# Recognition of plastocyanin by an antibody Fv

The target was plastocyanin from Hyphomicrobiales: MTGALLVTGVQATGHLVSQKGRAFQPGSLTIQRGETVVIVNDDSDLLHHLYVESEAFSYDSGDQVPGSRTAVTFPQTGMFQVLCGIHPKMKLNVRVN

The starting Fv, numbered sequentially along each chain, was: VH: QVQLQESGPGLVKPSETLSLTCTVSGFSYKYYSSHWVRQAPGKGLEWLGVIYSSGYIAYNTPFTSRLTISVDTSKNQFSLKLSSVTAADTAVYYCARRKYGSETHWGQGTLVTVSS VL: EIVLTQSPDFQSVTPKEKVTITCRASQSVDRRLHWYQQKPDQSPKLLIKHASELSSGIPSRFSGSGSGTDFTLTINSLEAEDAATYYCQQTVSVRLTFGQGTKLEIK

Computed backbone of the complex, before any changes:
């Protein structure tokens, strides 16, 4: 039964999250330590501003223009929130195992 | 110290192209946007358009057919071209550069008069 | 397009009085609303960023408040040098917009 599992073992694209409707989609995910999340601004006329602040690490994307892709690597295990500095209700919860 | 300086002709004839350059010094941030803003005599501030450090461009809707914003990174310059000008385009033109967040640096402005 | 509407358009004011200028956005700009002061023949000068954060070098008589669609710039104890035109600006959209301006003059 090999044909139904073709190329699933090569899932090298990482984790994709959309910023759309002033929300992260999905709003949560689980990844392994050292993995990267790619966040795409899918709001066609809005800026976003992704940031992470924690004791383990910090990240600040600057302004995210429409269509931009932002890669965030999570180097430590734990629970992290990815936030938008423009839209304070936007929150992405990331569990890192 | 960040400084922006507009340069270009102060007088442009109707139907011709208004062309301005903004030279930026003392700015070293990776993420920024570069803007043109104008102000007709006795009127308010009118945003014309932007180019981001990523290359993303947006224009104010009434200007989309006449306005071109471009950049020369090797000279730390960005430019404005506004085609088919009329007397309504007479204004003080400002360049501005905005560091991420709300930190904005303005040029001193240059008056461009459209007159035959 | 996000439209910013200021009120009043013009106000004649007495020194030492408290002055309030409002800005209403046609849709939410959250806290990405900034205030500029412009004196004749000068470039706009940033007073308040992110609705309420005082820009460097700006006197503490200036303050800002609001979030979402309704914003206020307040000048406590107006001084003669505060005669100027004031503009609100939003930076939530790639297409920035300014309010139409509020001109303050000294009586």

All structures and binding outcomes here were predicted by computation, and none was measured.

## The light-chain loops and CDR-H3

The mutant with light-chain S28E + S93H + V94M showed a large loss in predicted affinity relative to the start. Light-chain S28 had made a backbone hydrogen bond to target R22. In CDR-L3, S93 and V94 had both hydrogen-bonded to target D45, with the valine nestled against target D45, L47 and P66. The mutant could not be placed reliably, and no single edit could be blamed.

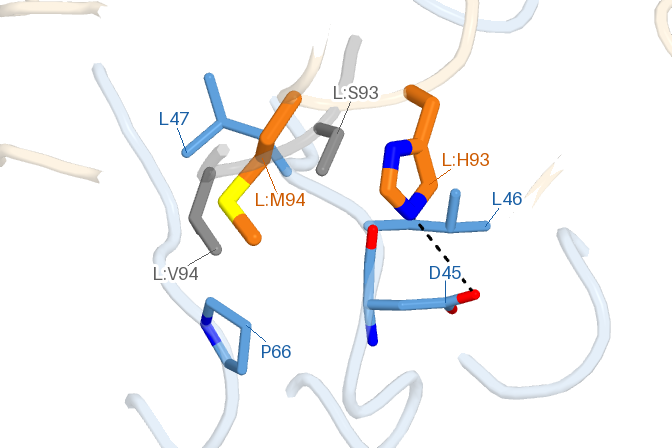
Light-chain V94M and S93H, with old side chains in gray, new ones in orange and target D45, L46, L47 and P66 in blue. In every panel, a dashed line is a polar contact in that particular model; the text goes by what most predictions agree on, which may be fewer bonds.

Set against the starting design, heavy-chain G101D + light-chain D30E + R32M was predicted to bind tighter. In CDR-L1, the longer E30 reached target R22 for a salt bridge, staying against target H87 but leaving I86 and P88. Light-chain M32 gave up the arginine's salt bridge to target D63 but kept contact with target I86, a suitable nonpolar partner. Heavy-chain D101 made no lasting contact, while heavy-chain Y52 gained one with target D63. The edits' contributions were inseparable, and all three were carried forward.

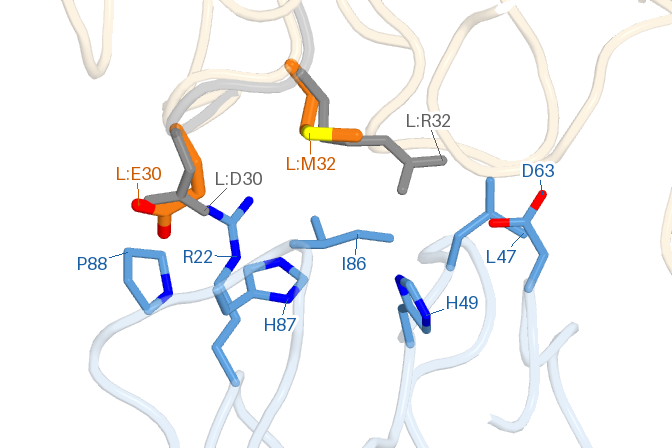
Light-chain D30E and R32M with target R22, D63, I86, H87 and P88.

For heavy-chain R98G + Y100F + light-chain T91G, the prediction was far worse than for the best design so far. Heavy-chain R98 lost its salt bridge to target D63. Heavy-chain F100 still lay against target H49 and D63 but, lacking a hydroxyl, no longer hydrogen-bonded to target D60. Light-chain position 91 only grazed target L47 either way, so the lost polar contacts of CDR-H3 were the likelier cause.

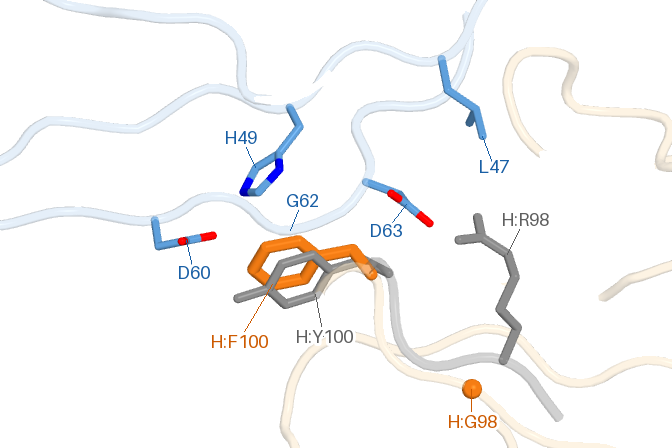
Heavy-chain Y100F and R98G with target H49, D60, G62 and D63.

## Light-chain position 28

With light-chain S28N, engagement with the target was expected to be preserved. The hydrogen bond to target R22 survived, as a backbone interaction often can when a side chain changes. The edit was not kept.

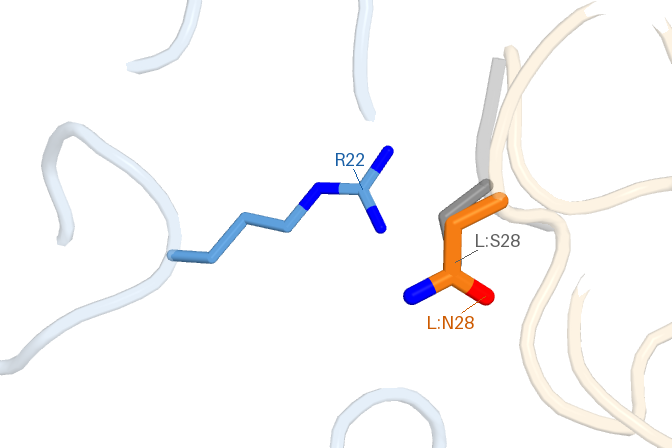
Light-chain S28N with target R22.

The light-chain S28Q mutant showed essentially no change in predicted affinity. The hydrogen bond to target R22 gave way to a glancing contact, suggesting that it had contributed little. Serine stayed.

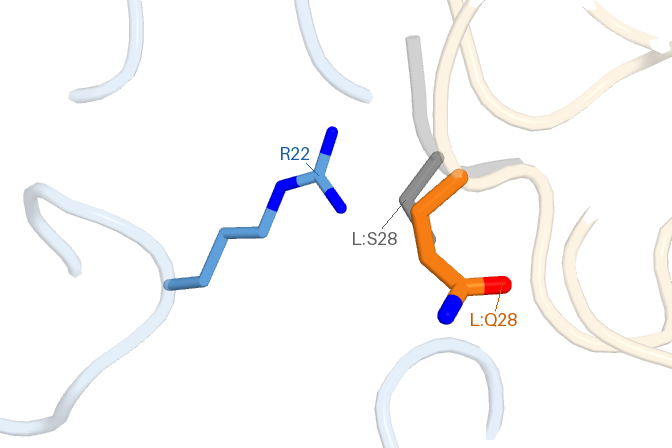
Light-chain S28Q with target R22.

## CDR-L3 and CDR-H2

Compared with the best design so far, light-chain V94Q was predicted to bind far more weakly. The valine had combined a backbone-to-backbone hydrogen bond to target D45 with packing against target L47 and P66, whereas glutamine yielded no dependable bound model. A longer, polar side chain probably suited this nonpolar patch poorly.

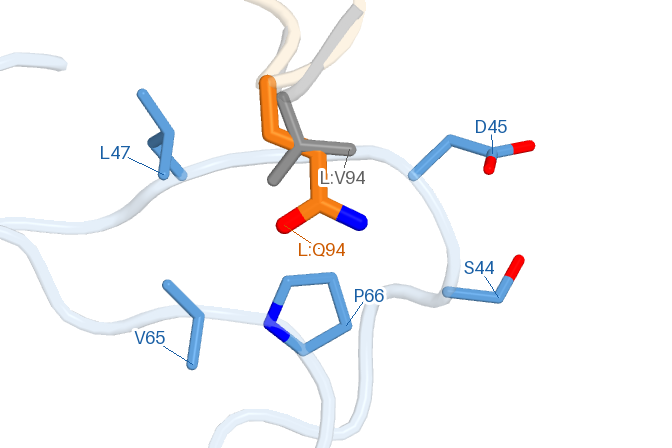
Light-chain V94Q, overlaid on the earlier design's pose, with target D45, L47, V65 and P66.

For heavy-chain Y31T + light-chain V92A + R95N, the prediction was worse. Heavy-chain position 31 had no stable contact before or after, and light-chain A92 kept the backbone hydrogen bond to target L47. Light-chain N95, however, lost the salt bridge to target D45, and light-chain V94 stopped packing against that aspartate. A looser hold on target D45 plausibly explained the decline.

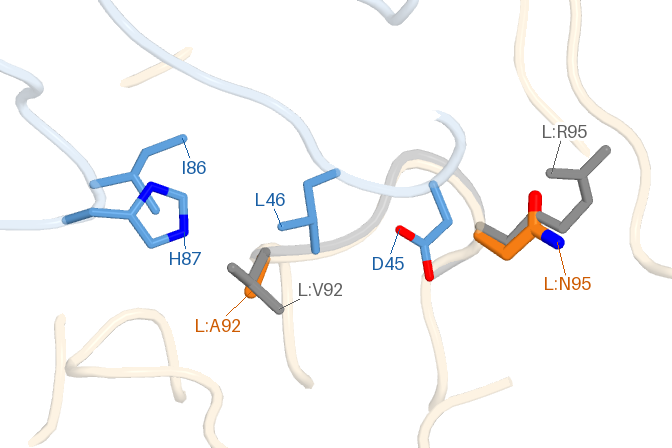
Light-chain V92A and R95N with target D45, L46, I86 and H87.

With heavy-chain Y52K, engagement was expected to be severely impaired. This CDR-H2 tyrosine had rested on target L47, D63 and V65, and the mutant had no reliable placement. Lysine could in principle pair with the aspartate, but apparently could not replace the broad aromatic ring.

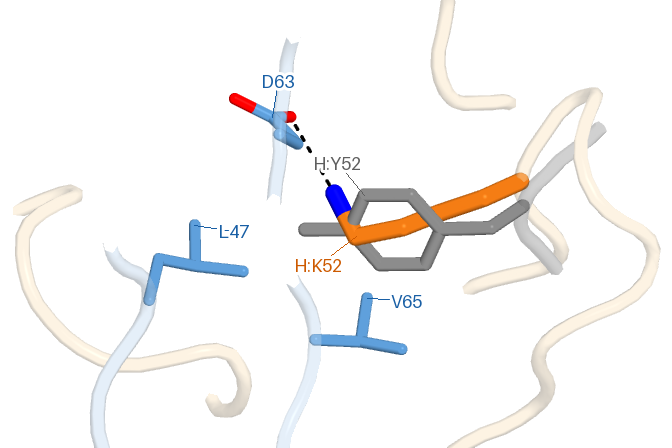
Heavy-chain Y52K with target L47, D63 and V65.

The mutant with heavy-chain Y56K + light-chain E30R + V94L showed a large loss in computed affinity. The Fv sat differently on the target. Heavy-chain K56 left target V65 and P66 for target Y51 and a salt bridge with E53. Light-chain R30, its charge reversed, lost target R22 and hydrogen-bonded to the backbone of target S61. Light-chain L94 moved from target D45, L47 and P66 to H49 and D60. The new contacts apparently did not make up for the old arrangement.

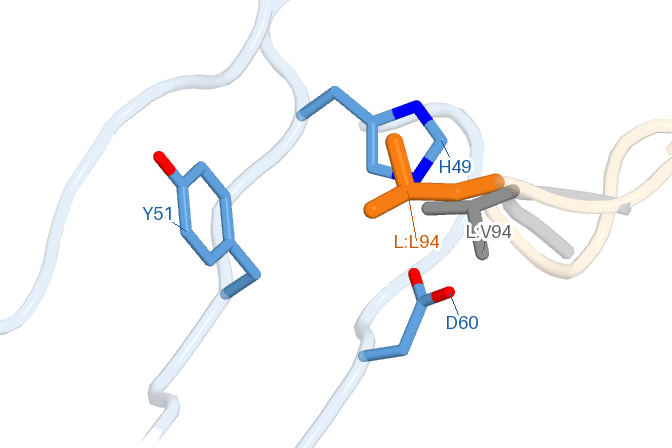
Light-chain V94L, with the old binder overlaid on the new pose, and target H49, Y51 and D60.

Set against the best design so far, light-chain S93T was predicted to bind tighter. Serine's hydrogen bond to the backbone of target D45 was replaced by faint contacts with target D45, L46 and L47. Light-chain S28 and E30 also lost their links to target R22. These contacts did not explain the gain, although the branched threonine may have steadied CDR-L3. The edit was carried forward.

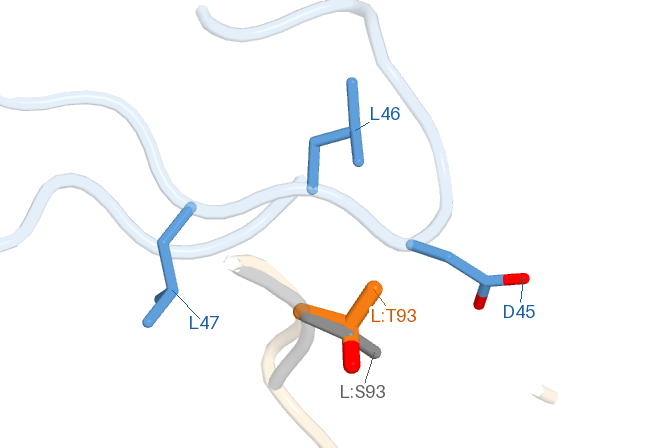
Light-chain S93T with target D45, L46 and L47.

## The heavy-chain loops and their light-chain neighbors

For heavy-chain R98A + D101T + light-chain R95W, the prediction was far worse. Salt bridges disappeared between heavy-chain R98 and target D63, and between light-chain R95 and target D45. Heavy-chain position 101 remained marginal. Contacts gained elsewhere, including heavy-chain Y31 with target G62 and heavy-chain Y52 with target L47, did not compensate. Depriving both aspartates of their positive partners was the probable cost.

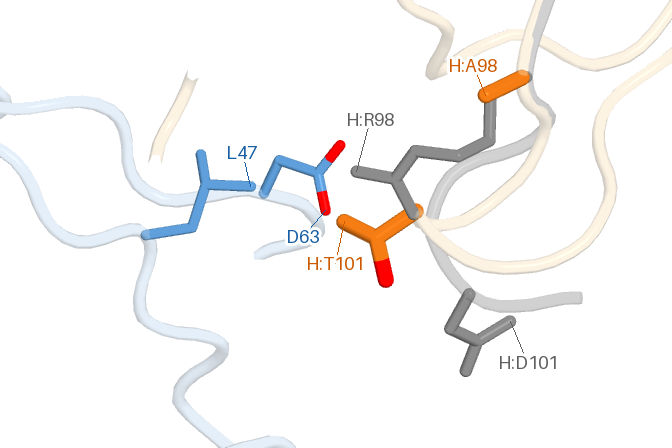
Heavy-chain D101T and R98A, with the old binder overlaid on the new pose, and target L47 and D63.

With heavy-chain Y31D, engagement was expected to stay about the same. Neither residue at this CDR-H1 position held a persistent contact with the target, which probably explained the tolerance. The best design so far stood.

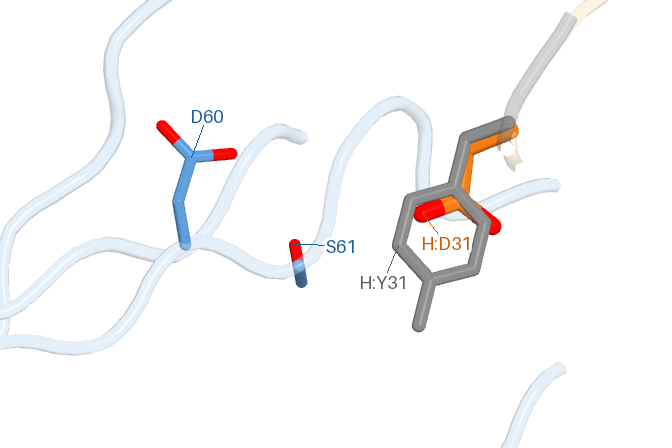
Heavy-chain Y31D with target D60 and S61.

The heavy-chain Y52V mutant showed a large loss in predicted affinity. Tyrosine had lain against target V65, and valine gave no convincing bound arrangement. Together with the lysine result, this suggested a need for the tyrosine's size and shape that hydrophobicity alone could not meet.

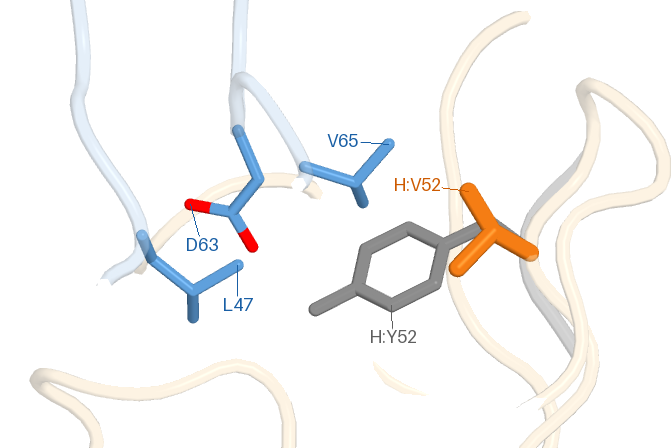
Heavy-chain Y52V, overlaid on the earlier design's pose, with target L47, D63 and V65.

Compared with the best design so far, heavy-chain Y56N was predicted to bind far more weakly. The ring had covered target V65 and P66, and without it the Fv's position was uncertain. A small polar amide presumably offered too little surface to these nonpolar residues.

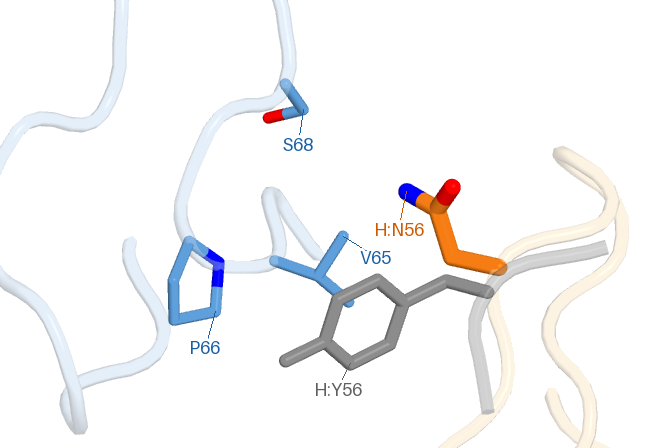
Heavy-chain Y56N with target V65, P66 and S68.

For heavy-chain Y31D + D101Y + light-chain T91K, the prediction was better. Where heavy-chain D101 had only brushed target H49, the larger tyrosine both packed against it and hydrogen-bonded to it, while heavy-chain Y100 lost contact with that histidine. Heavy-chain Y52 gained a hydrogen bond to target D63. Heavy-chain D31 still had no stable contact, and light-chain K91, like threonine before it, merely grazed target L47. The new tyrosine was the likeliest contributor, though it was never tested alone. All three edits were kept.

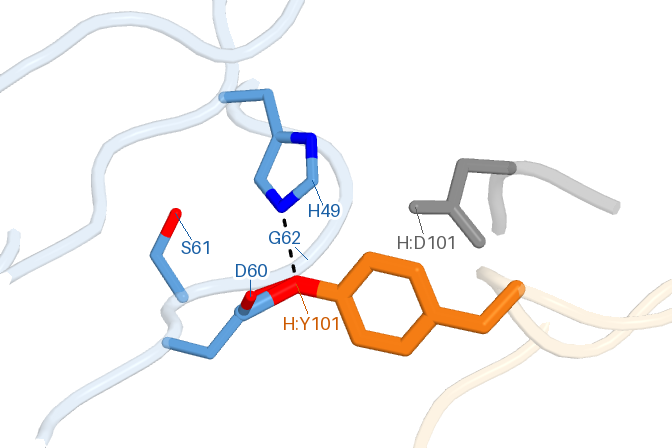
Heavy-chain D101Y with target H49, D60, S61 and G62.

## The whole interface

The best design overall was predicted to bind far better than the start. It carried heavy-chain Y31D + G101Y and light-chain D30E + R32M + T91K + S93T.

Its sequence was: VH: QVQLQESGPGLVKPSETLSLTCTVSGFSYKDYSSHWVRQAPGKGLEWLGVIYSSGYIAYNTPFTSRLTISVDTSKNQFSLKLSSVTAADTAVYYCARRKYYSETHWGQGTLVTVSS VL: EIVLTQSPDFQSVTPKEKVTITCRASQSVERMLHWYQQKPDQSPKLLIKHASELSSGIPSRFSGSGSGTDFTLTINSLEAEDAATYYCQQKVTVRLTFGQGTKLEIK

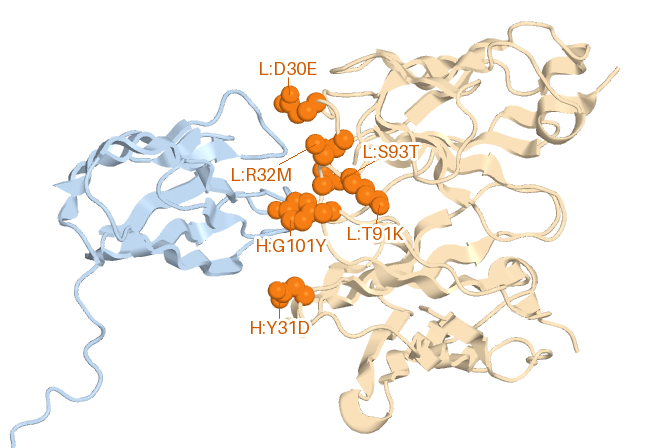
The final complex, with the target in pale blue, the binder in pale orange and side chains that differ from the start as orange spheres.

The predictions favored tyrosines at heavy-chain 52 and 56, covering target V65 and P66, and a compact valine at light-chain 94 against target L47 and P66. Backbone hydrogen bonds from light-chain 92 and 94 held CDR-L3 to target L47 and D45. Threonine was preferred to serine at light-chain 93.

On the less direct evidence of combined edits, the predictions also favored arginines at heavy-chain 98 and light-chain 95, opposite target D63 and D45. The same held for tyrosines at heavy-chain 100 and 101 near target G62 and H49, and for light-chain E30 and M32 beside target H87 and I86.

Light-chain 28 and heavy-chain 31 tolerated the single edits tried. The changes to avoid, by these predictions, were replacing either CDR-H2 ring, lengthening light-chain V94, and removing the arginines that paired with the target's aspartates.